Shaping an antibody interface against an acyl carrier protein

The starting design is an antibody Fv modelled against an acyl carrier protein from Bacteroidia. Its light chain (LC) holds the target's N-terminus and first helix. Its heavy chain (HC) sets CDR-H2 against the helix carrying Glu67 and Tyr70, while CDR-H3 reaches from Asn5 to the stretch between Val20 and Pro25.

Target: MITLNEFVAKFASEFDETPVEKFTPSTVYKELDEWGSLTALSIISMIDEEFDKFLTGADLRSVSTIEELYGLIQTK

Starting design: VH: QVQLLESGGKLVKPGGSLRLSCAASGFTLSDYSMIWIRQAPGKGLEWISYISARGTVKIYADSLMGRFTISRDNAKNSLYLQMNSLRTEDTAVYYCARAEYFVTPGGHLALPWAHWGQGTLVTVSS VL: DIVMTQSPLSLPVTPGEPASISCRSSQSVQFKKDVSFLEWYLQKPGQSPQLLIYLASNRLSGVPDRFSGSGSGTDFTLKISRVEAEDAGVYYCMQNKENPLTFGGGTKVEIK

In silico complex, binder last:
């Protein structure tokens, strides 16, 4: 299982226009300007590839921060 | 000035319990993920546990077998390690550390541990 | 678990001479090209560990430029271009790619 450090880095890599400085464990990802259905799908795909776990849009909406999302993945 | 101060280390018998504290000053604890690391006398470093800034993510080394619990009280600017069912192999100096947030000139993220406490000695012996 | 293997275990060094410490991981700790989740820490006698290098080659602010890190994937090196007395201590590599986070066994640098 990758560390939170790597997860934050992988999360950031799914964004094309958002400066890397915007990505911390405490970032509320739904408030990022680039957040939308395409980036949400990219994140779901990255999580499936990395963790072999399928999350839904509802899962992404149920938490706020990148670290909370990492924690949610661990419970699935 | 960023400071971390561990306390609570003492002599405990096998099977006993102990709670360590890490008092933070010079920064707001709730902004940072925190770590516990230990070092048995004359031995190397061993990562024990990690807790996210909001406390929603807690990760432990598998070797602890669920005997330790990390927690934080952000209002008191303090980190804790509850240790139960202590064994002689848990004898060590216990350090807390703060995860940093760094971005390289190349735009790469890192969360290394640039601030450590002085350590507190836990001795588990009959 | 990713096993981190350091060599040598002990490294006596004459002041002013170079030193080189090797760290090898049992699995790749590379995130992407030129980015590996590998850190170096120094524990001076009687002190807590201190961070020197992160992401294999990035010096923490305030760390002297005689320290340099290199390597990728599974093979990493910490070099000290001219060892000084205050560089004595135990050097640890650590991977931050997979849980559990793991340290190497340490390399003790001694000034002779």
């Amino acid at each position: 299982m990758i560390t939170l450090n790597e997860f934050v880095a992988k999360f950031a890599s799914e964004f094309d226009e958002t400066p890397v400085e915007k990505f911390t464990p405490s970032t509320v990802y739904k408030e990022l300007d680039e957040w939308g259905s395409l980036t949400a799908l990219s994140i779901i795909s990255m999580i499936d590839e990395e963790f072999d776990k399928f999350l839904t849009g509802a899962d992404l909406r149920s938490v706020s921060t990148i670290e909370e999302l990492y924690g949610l993945i661990q419970t699935k | 000035q960023v400071q971390l101060l561990e306390s609570g280390g003492k002599l405990v018998k096998p099977g006993g319990s102990l709670r360590l504290s890490c008092a933070a000053s010079g920064f707001t604890l709730s902004d940072y993920s925190m770590i516990w690391i230990r070092q048995a006398p004359g031995k190397g470093l061993e990562w024990i546990s990690y807790i996210s800034a909001r406390g929603t993510v807690k990760i432990y080394a598998d070797s602890l077998m669920g005997r330790f619990t990390i927690s934080r009280d952000n209002a008191k600017n303090s980190l804790y390690l509850q240790m139960n069912s202590l064994r002689t192999e848990d004898t060590a100096v216990y350090y807390c550390a703060r995860a940093e947030y760094f971005v390289t000139p190349g735009g790469h993220l890192a969360l290394p541990w640039a601030h450590w406490g002085q350590g507190t000695l836990v001795t588990v012996s009959s | 678990d990713i096993v981190m293997t350091q060599s040598p275990l002990s490294l006596p060094v004459t002041p002013g001479e170079p030193a080189s410490i090797s760290c090898r991981s049992s699995q790749s700790v590379q995130f992407k090209k030129d980015v590996s989740f590998l850190e170096w820490y120094l524990q001076k006698p009687g002190q807590s560990p201190q961070l020197l290098i992160y992401l294999a080659s990035n010096r923490l602010s305030g760390v002297p430029d005689r320290f340099s890190g290199s390597g990728s994937g599974t093979d990493f090196t910490l070099k000290i271009s001219r060892v000084e007395a205050e560089d004595a201590g135990v050097y640890y590599c650590m991977q931050n790619k997979e849980n559990p986070l793991t340290f190497g066994g340490g390399t003790k640098v001694e000034i002779k």

Numbering is sequential along each chain, and residues without HC or LC belong to the target. All structures and binding effects here are computed, not measured. Each step mutates the parent sequence, meaning the best design so far.

We begin with HC p.Val57Ile and LC p.Lys97Phe/p.Asn99Asp. HC Val57 rests on Tyr70, LC Lys97 pairs with Thr3's backbone and Glu6's charge, and LC Asn99 hydrogen-bonds to Met1, Ile2 and Tyr70. This variant is thought to be far less able to bind. No reliable pose emerges, so the cause is unclear, though aspartate cannot donate side-chain hydrogen bonds as asparagine does.

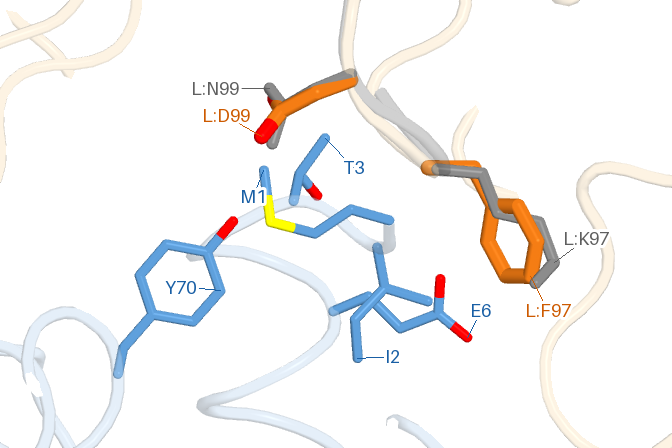
LC p.Lys97Phe/p.Asn99Asp overlaid on the starting pose near Met1, Thr3, Glu6 and Tyr70, with old side chains gray, new ones orange and target residues blue. Each close-up shows one of several predicted models, with close polar atoms joined by dashes; only those that persist from model to model count as bonds in the text.

Next comes HC p.Ser33Thr/p.Gly107Lys. HC Ser33 only grazes Leu4 and Glu67, and HC Gly107 grazes Val20. According to the prediction, the variant binds far better, and it becomes the parent sequence. HC Lys107 lies against Val20 and forms a salt bridge with Glu21, while HC Thr33 stays peripheral. HC Tyr50 and HC Thr56 gain hydrogen bonds to Leu4 and Glu67. Lysine's long stem and positive tip plausibly suit this greasy and acidic pair, but neither mutation is tested alone.

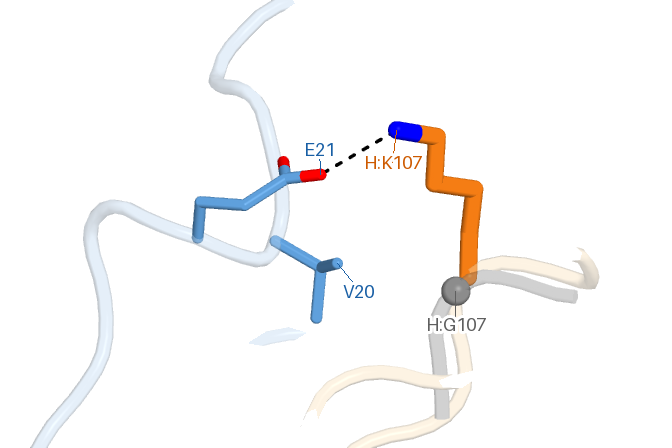
HC p.Gly107Lys beside Val20 and Glu21.

In HC p.Val103Met/p.Leu111Asn, the old valine contacts Val20 and Glu21, while the leucine covers Asn5 and Pro25 and bonds to Asn5 through its backbone. The way I read the model, this is a loss for binding. HC Met103 keeps the same partners, but HC Asn111 gives up Pro25 and the backbone bond, and HC Lys107 loses its salt bridge. The pair may unsettle CDR-H3.

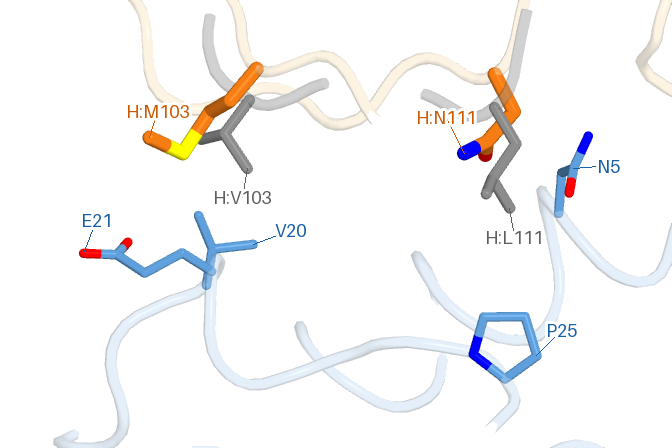
HC p.Val103Met/p.Leu111Asn with Asn5, Val20, Glu21 and Pro25.

Now take HC p.Val57Ile alone, where the parent's valine sits against Glu67 and Tyr70. If this mutation were made, predicted binding would be compromised. Isoleucine touches the same residues, but neighboring HC Thr56 slips off Glu68. Even one extra carbon may be awkward against this helix.

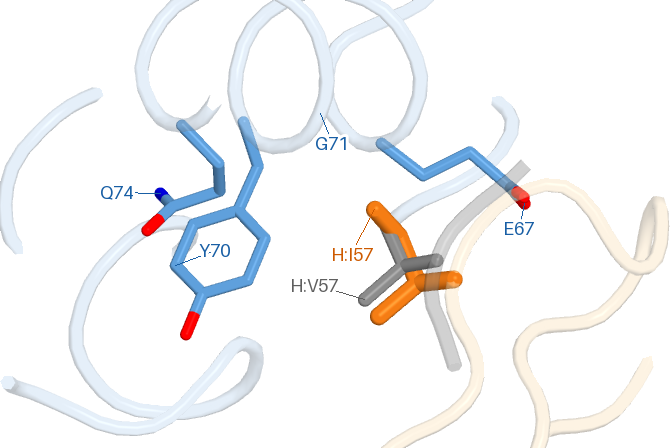
HC p.Val57Ile near Glu67, Tyr70, Gly71 and Gln74.

The next step combines HC p.Val57Tyr with LC p.Glu98Gln/p.Leu101Ser. HC Val57 contacts Glu67 and Tyr70, LC Glu98 contacts Met1, and LC Leu101 contacts Thr3. Modelled with the target, the variant is seemingly a much weaker binder. HC Tyr57 lies instead on Glu68, Gly71 and Leu72, and HC Ser52 and HC Arg54 lose hydrogen bonds to Glu67. Both new LC residues hardly reach the target, so either chain could be responsible.

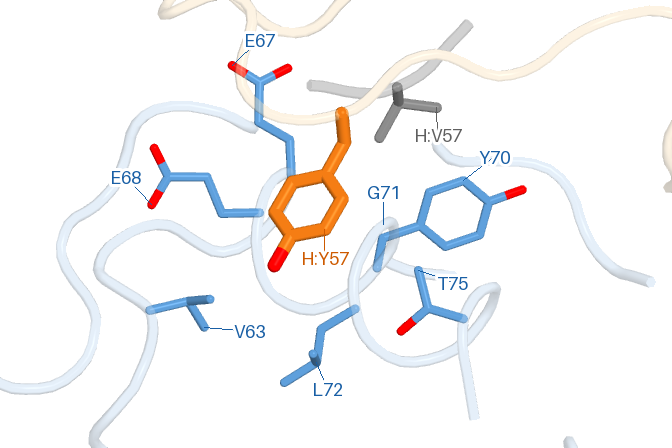
HC p.Val57Tyr among Glu67, Glu68, Tyr70, Gly71 and Leu72.

LC p.Phe31Ile replaces a CDR-L1 ring that spans Glu6, Ala9 and Lys10 on the first helix. The mutation is thought to leave the antibody less able to bind. Isoleucine reaches only Glu6, which suggests that the ring's breadth matters and hydrophobicity alone is not enough.

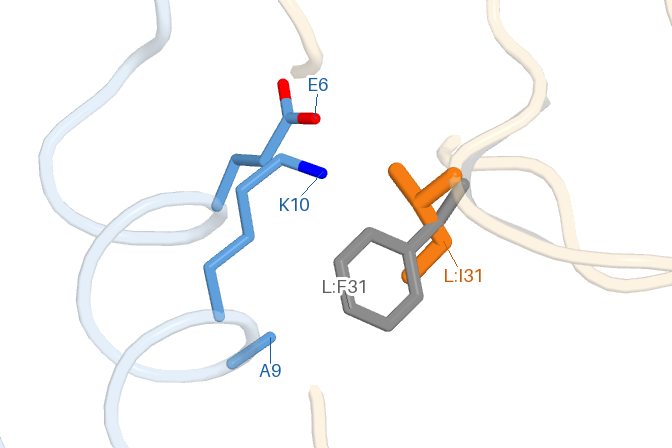
LC p.Phe31Ile facing Glu6, Ala9 and Lys10.

HC p.Val57Tyr/p.Leu111Ile alters the valine on Glu67 and Tyr70 and the leucine on Asn5 and Pro25. According to the prediction, it binds far worse than the parent sequence. HC Ile111 keeps its contacts and adds Val8, while HC Tyr57 meets Tyr70, Gly71 and Gln74. The same two hydrogen bonds to Glu67 vanish as in the earlier tyrosine variant, suggesting that the ring pushes CDR-H2 out of position.

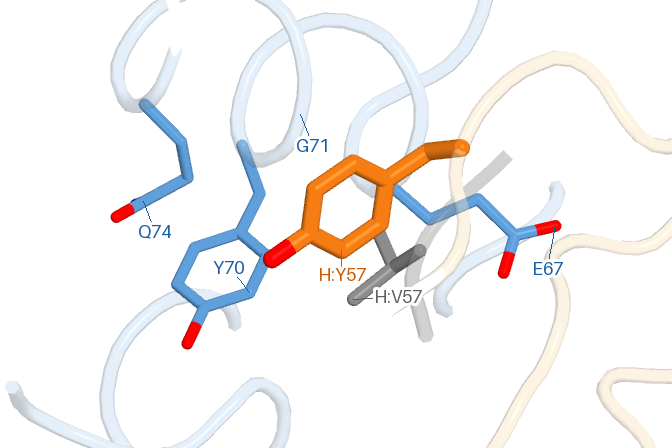
HC p.Val57Tyr with Glu67, Tyr70, Gly71 and Gln74.

Consider HC p.Ala53Lys, at a CDR-H2 residue whose backbone bonds to Glu67. As I read the prediction, this is a large loss for binding. Lysine keeps that bond and adds one to Ser26, but HC Arg54, HC Thr56 and HC Val57 each lose a contact with Glu67. Accommodating the long side chain probably disturbs the loop, and a new hydrogen bond does not repay that.

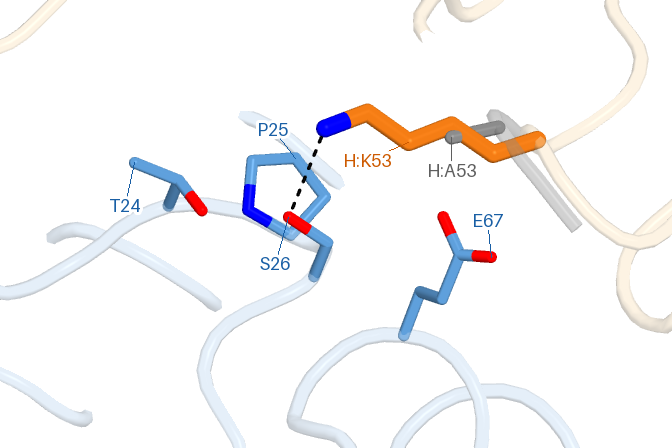
HC p.Ala53Lys near Thr24, Pro25, Ser26 and Glu67.

LC p.Glu98Ile changes a CDR-L3 residue that leans on Met1. Were it made, predicted binding would be essentially untouched, so the parent sequence stays. Isoleucine leans on Ile2 instead, apparently trading one modest contact for another.

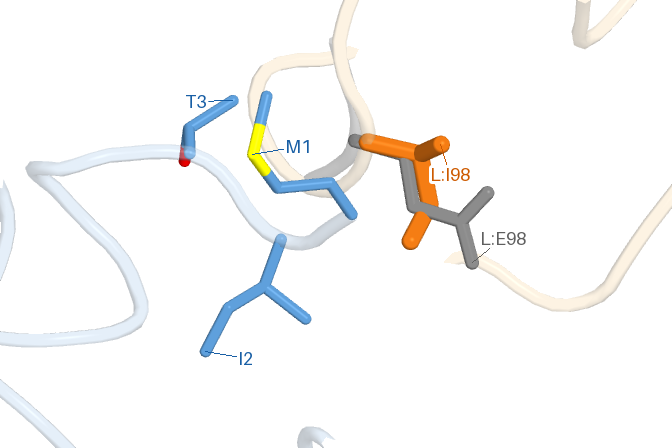
LC p.Glu98Ile alongside Met1, Ile2 and Thr3.

In HC p.Arg54Ser/p.Tyr101Lys, the arginine contacts Thr65 and Glu67 and forms a salt bridge with Glu68. The tyrosine bonds to the backbones of Val20 and Phe23 and rests on Phe23 and Thr24. The modelled variant is seemingly little different as a binder, and is not kept. HC Ser54 bonds to Glu67 through both backbone and side chain, while HC Lys101 touches only Thr24. The lost interactions may be dispensable, or the serine may compensate.

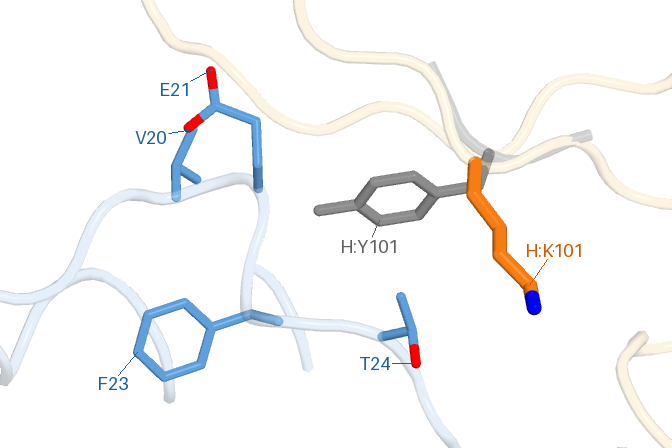
HC p.Tyr101Lys with Val20, Glu21, Phe23 and Thr24.

Next, HC p.Leu111Tyr joins LC p.Asn96Leu/p.Leu101Gly. HC Leu111 covers Asn5 and Pro25, LC Asn96 bonds to Thr3 and touches Asn5, and LC Leu101 rests on Thr3. The combination is thought to leave the antibody far less able to bind. HC Tyr111 adds Val8 and a bond to Phe23's backbone, but LC Leu96 retains only its backbone bond and LC Gly101 has no lasting contact. A looser hold on Thr3 is a plausible cause.

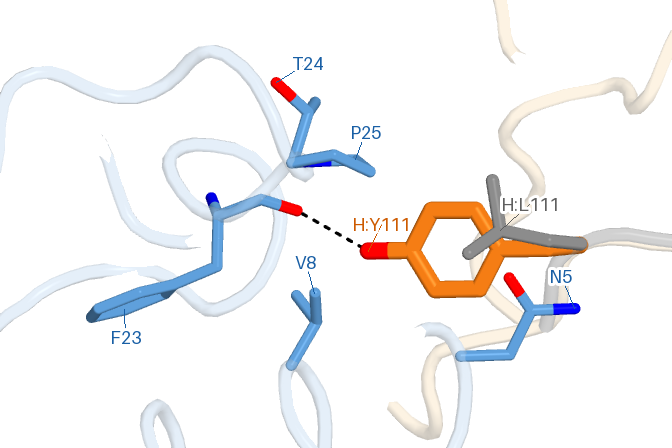
HC p.Leu111Tyr among Asn5, Val8, Phe23, Thr24 and Pro25.

HC p.Ser52Tyr with LC p.Leu101His replaces a serine bonded to Glu67 and the leucine on Thr3. The prediction has this variant binding far worse than the parent sequence. LC His101 still meets Thr3. HC Tyr52 lies against Leu4, Glu67 and Tyr70 without the serine's hydrogen bond, and HC Tyr50 loses Leu4. Crowding is a likely explanation, though the histidine may contribute.

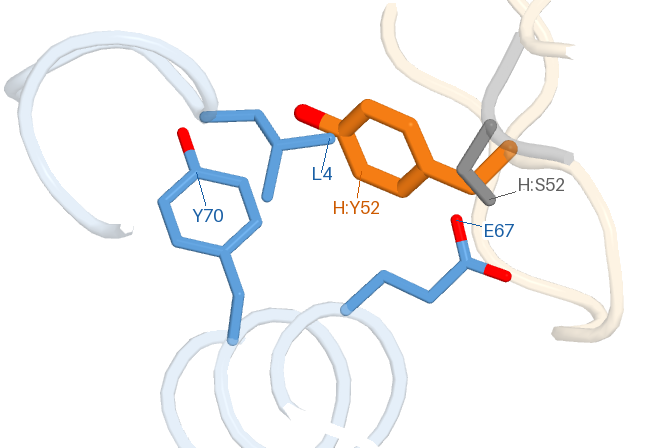
HC p.Ser52Tyr between Leu4, Glu67 and Tyr70.

HC p.Ala110His enlarges a CDR-H3 residue that just brushes Asn5. I read the computed result as a large loss for binding. Histidine hydrogen-bonds to Asn5, but LC Phe37 comes off Asn5 and HC Tyr101 stops resting on Phe23. The ring seems to displace useful neighbors.

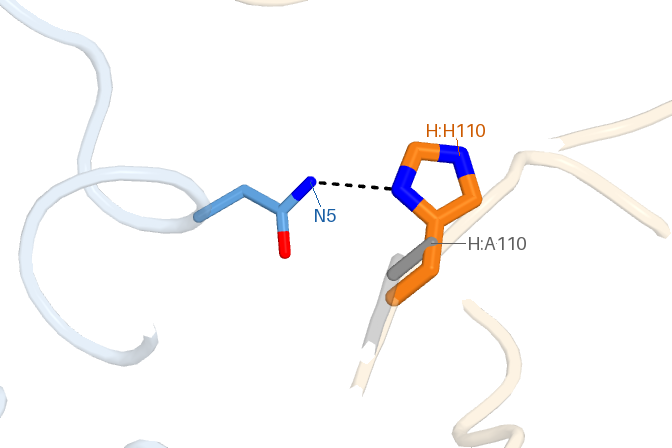
HC p.Ala110His next to Asn5.

LC p.Phe31Lys/p.Asn96His/p.Lys97Arg changes the ring on Glu6, Ala9 and Lys10, the asparagine bonded to Thr3, and the lysine paired with Glu6. With these mutations, predicted binding would be severely compromised. The model finds no dependable pose, so there are no contacts to interpret. Losing the ring may contribute, as the earlier isoleucine suggests.

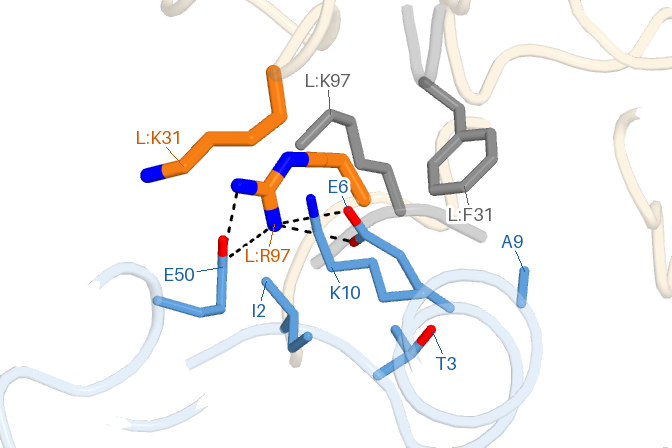
LC p.Phe31Lys/p.Lys97Arg with Thr3, Glu6, Ala9 and Lys10.

HC p.Arg54Leu removes the arginine that contacts Thr65 and Glu67 and pairs with Glu68. In the modelled complex, the variant seems about as good a binder, and the parent sequence stands. Leucine keeps the backbone bond to Glu67 and lies against it. The salt bridge apparently adds little, perhaps because water competes for exposed charges.

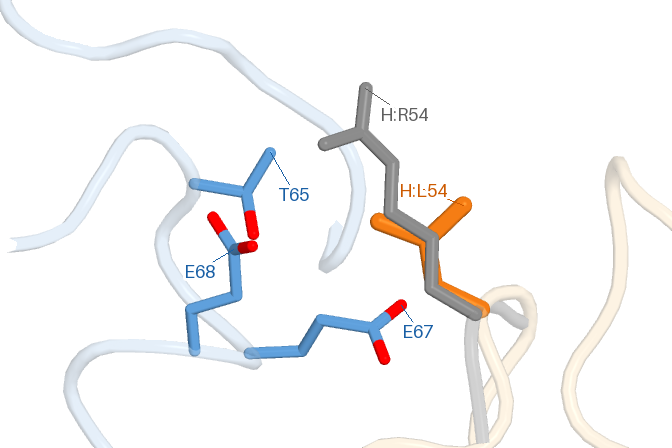
HC p.Arg54Leu near Thr65, Glu67 and Glu68.

Now combine HC p.Arg54Lys/p.Leu111Phe with LC p.Lys97Leu. HC Arg54 pairs with Glu68, HC Leu111 covers Asn5 and Pro25, and LC Lys97 pairs with Glu6. This variant is thought to be better able to bind, and it becomes the parent sequence. Both salt bridges go, but HC Lys54 and LC Leu97 keep their backbone bonds to Glu67 and Thr3, and the leucine still lies on Glu6. HC Phe111 covers Asn5 and Val8, while HC Tyr101 exchanges its hold on Val20 and Phe23 for Pro25. Better nonpolar packing on the first helix may explain the gain, but no single mutation can be credited.

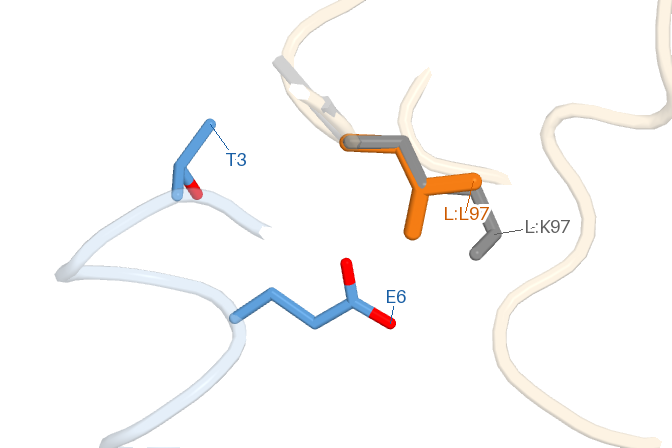
LC p.Lys97Leu with Thr3 and Glu6.

HC p.Tyr101His changes a ring that now rests on Thr24 and Pro25. According to the prediction, the variant binds better than the parent sequence, and it is carried forward. Histidine touches only Thr24, and HC Leu109 loses Ala9, so the contacts do not explain the improvement.

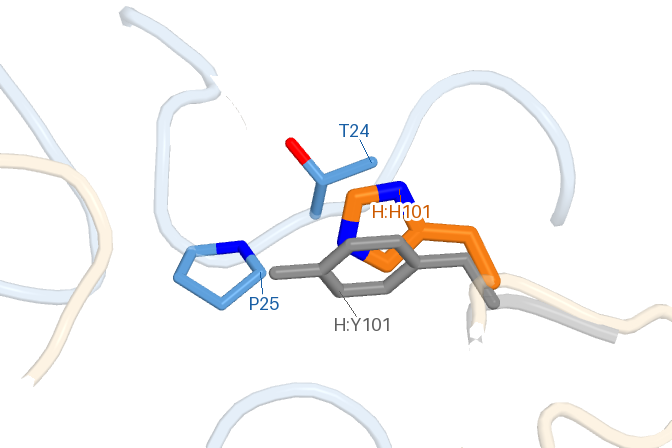
HC p.Tyr101His beside Thr24 and Pro25.

The best design overall therefore carries HC p.Ser33Thr/p.Arg54Lys/p.Tyr101His/p.Gly107Lys/p.Leu111Phe and LC p.Lys97Leu. It has a confidently modelled interface and is predicted to bind far better than the start.

Final design: VH: QVQLLESGGKLVKPGGSLRLSCAASGFTLSDYTMIWIRQAPGKGLEWISYISAKGTVKIYADSLMGRFTISRDNAKNSLYLQMNSLRTEDTAVYYCARAEHFVTPGKHLAFPWAHWGQGTLVTVSS VL: DIVMTQSPLSLPVTPGEPASISCRSSQSVQFKKDVSFLEWYLQKPGQSPQLLIYLASNRLSGVPDRFSGSGSGTDFTLKISRVEAEDAGVYYCMQNLENPLTFGGGTKVEIK

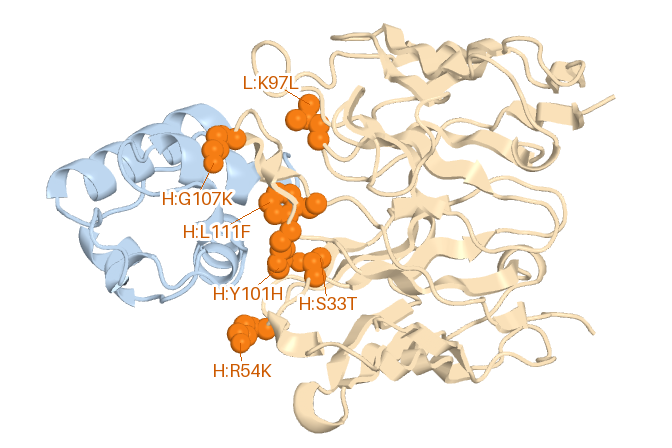
The whole final complex, with the target pale blue, the binder pale orange and side chains that differ from the start as orange spheres.

What does this target want? At Glu67, the predictions favor a close-fitting CDR-H2 rich in hydrogen bonds, with small residues at HC 52 and 53 and valine at HC 57 against Tyr70. At the N-terminus, they favor CDR-L3 backbone pairing with Met1 and Thr3, with LC Asn96, LC Asn99 and LC Leu101 retained, although these three are only changed in combinations. The first helix suits broad nonpolar cover, from LC Phe31 and probably HC Phe111. Val20 and Glu21 appear to suit lysine at HC 107, and histidine is preferred to tyrosine at HC 101 in the final setting.

HC 54 and LC 98 tolerate varied side chains, and the salt bridges to Glu68 and Glu6 look dispensable. The predictions argue against shrinking LC Phe31 and against adding bulk at HC 52, 53, 57 or 110, where a larger side chain tends to cost its neighbors their contacts.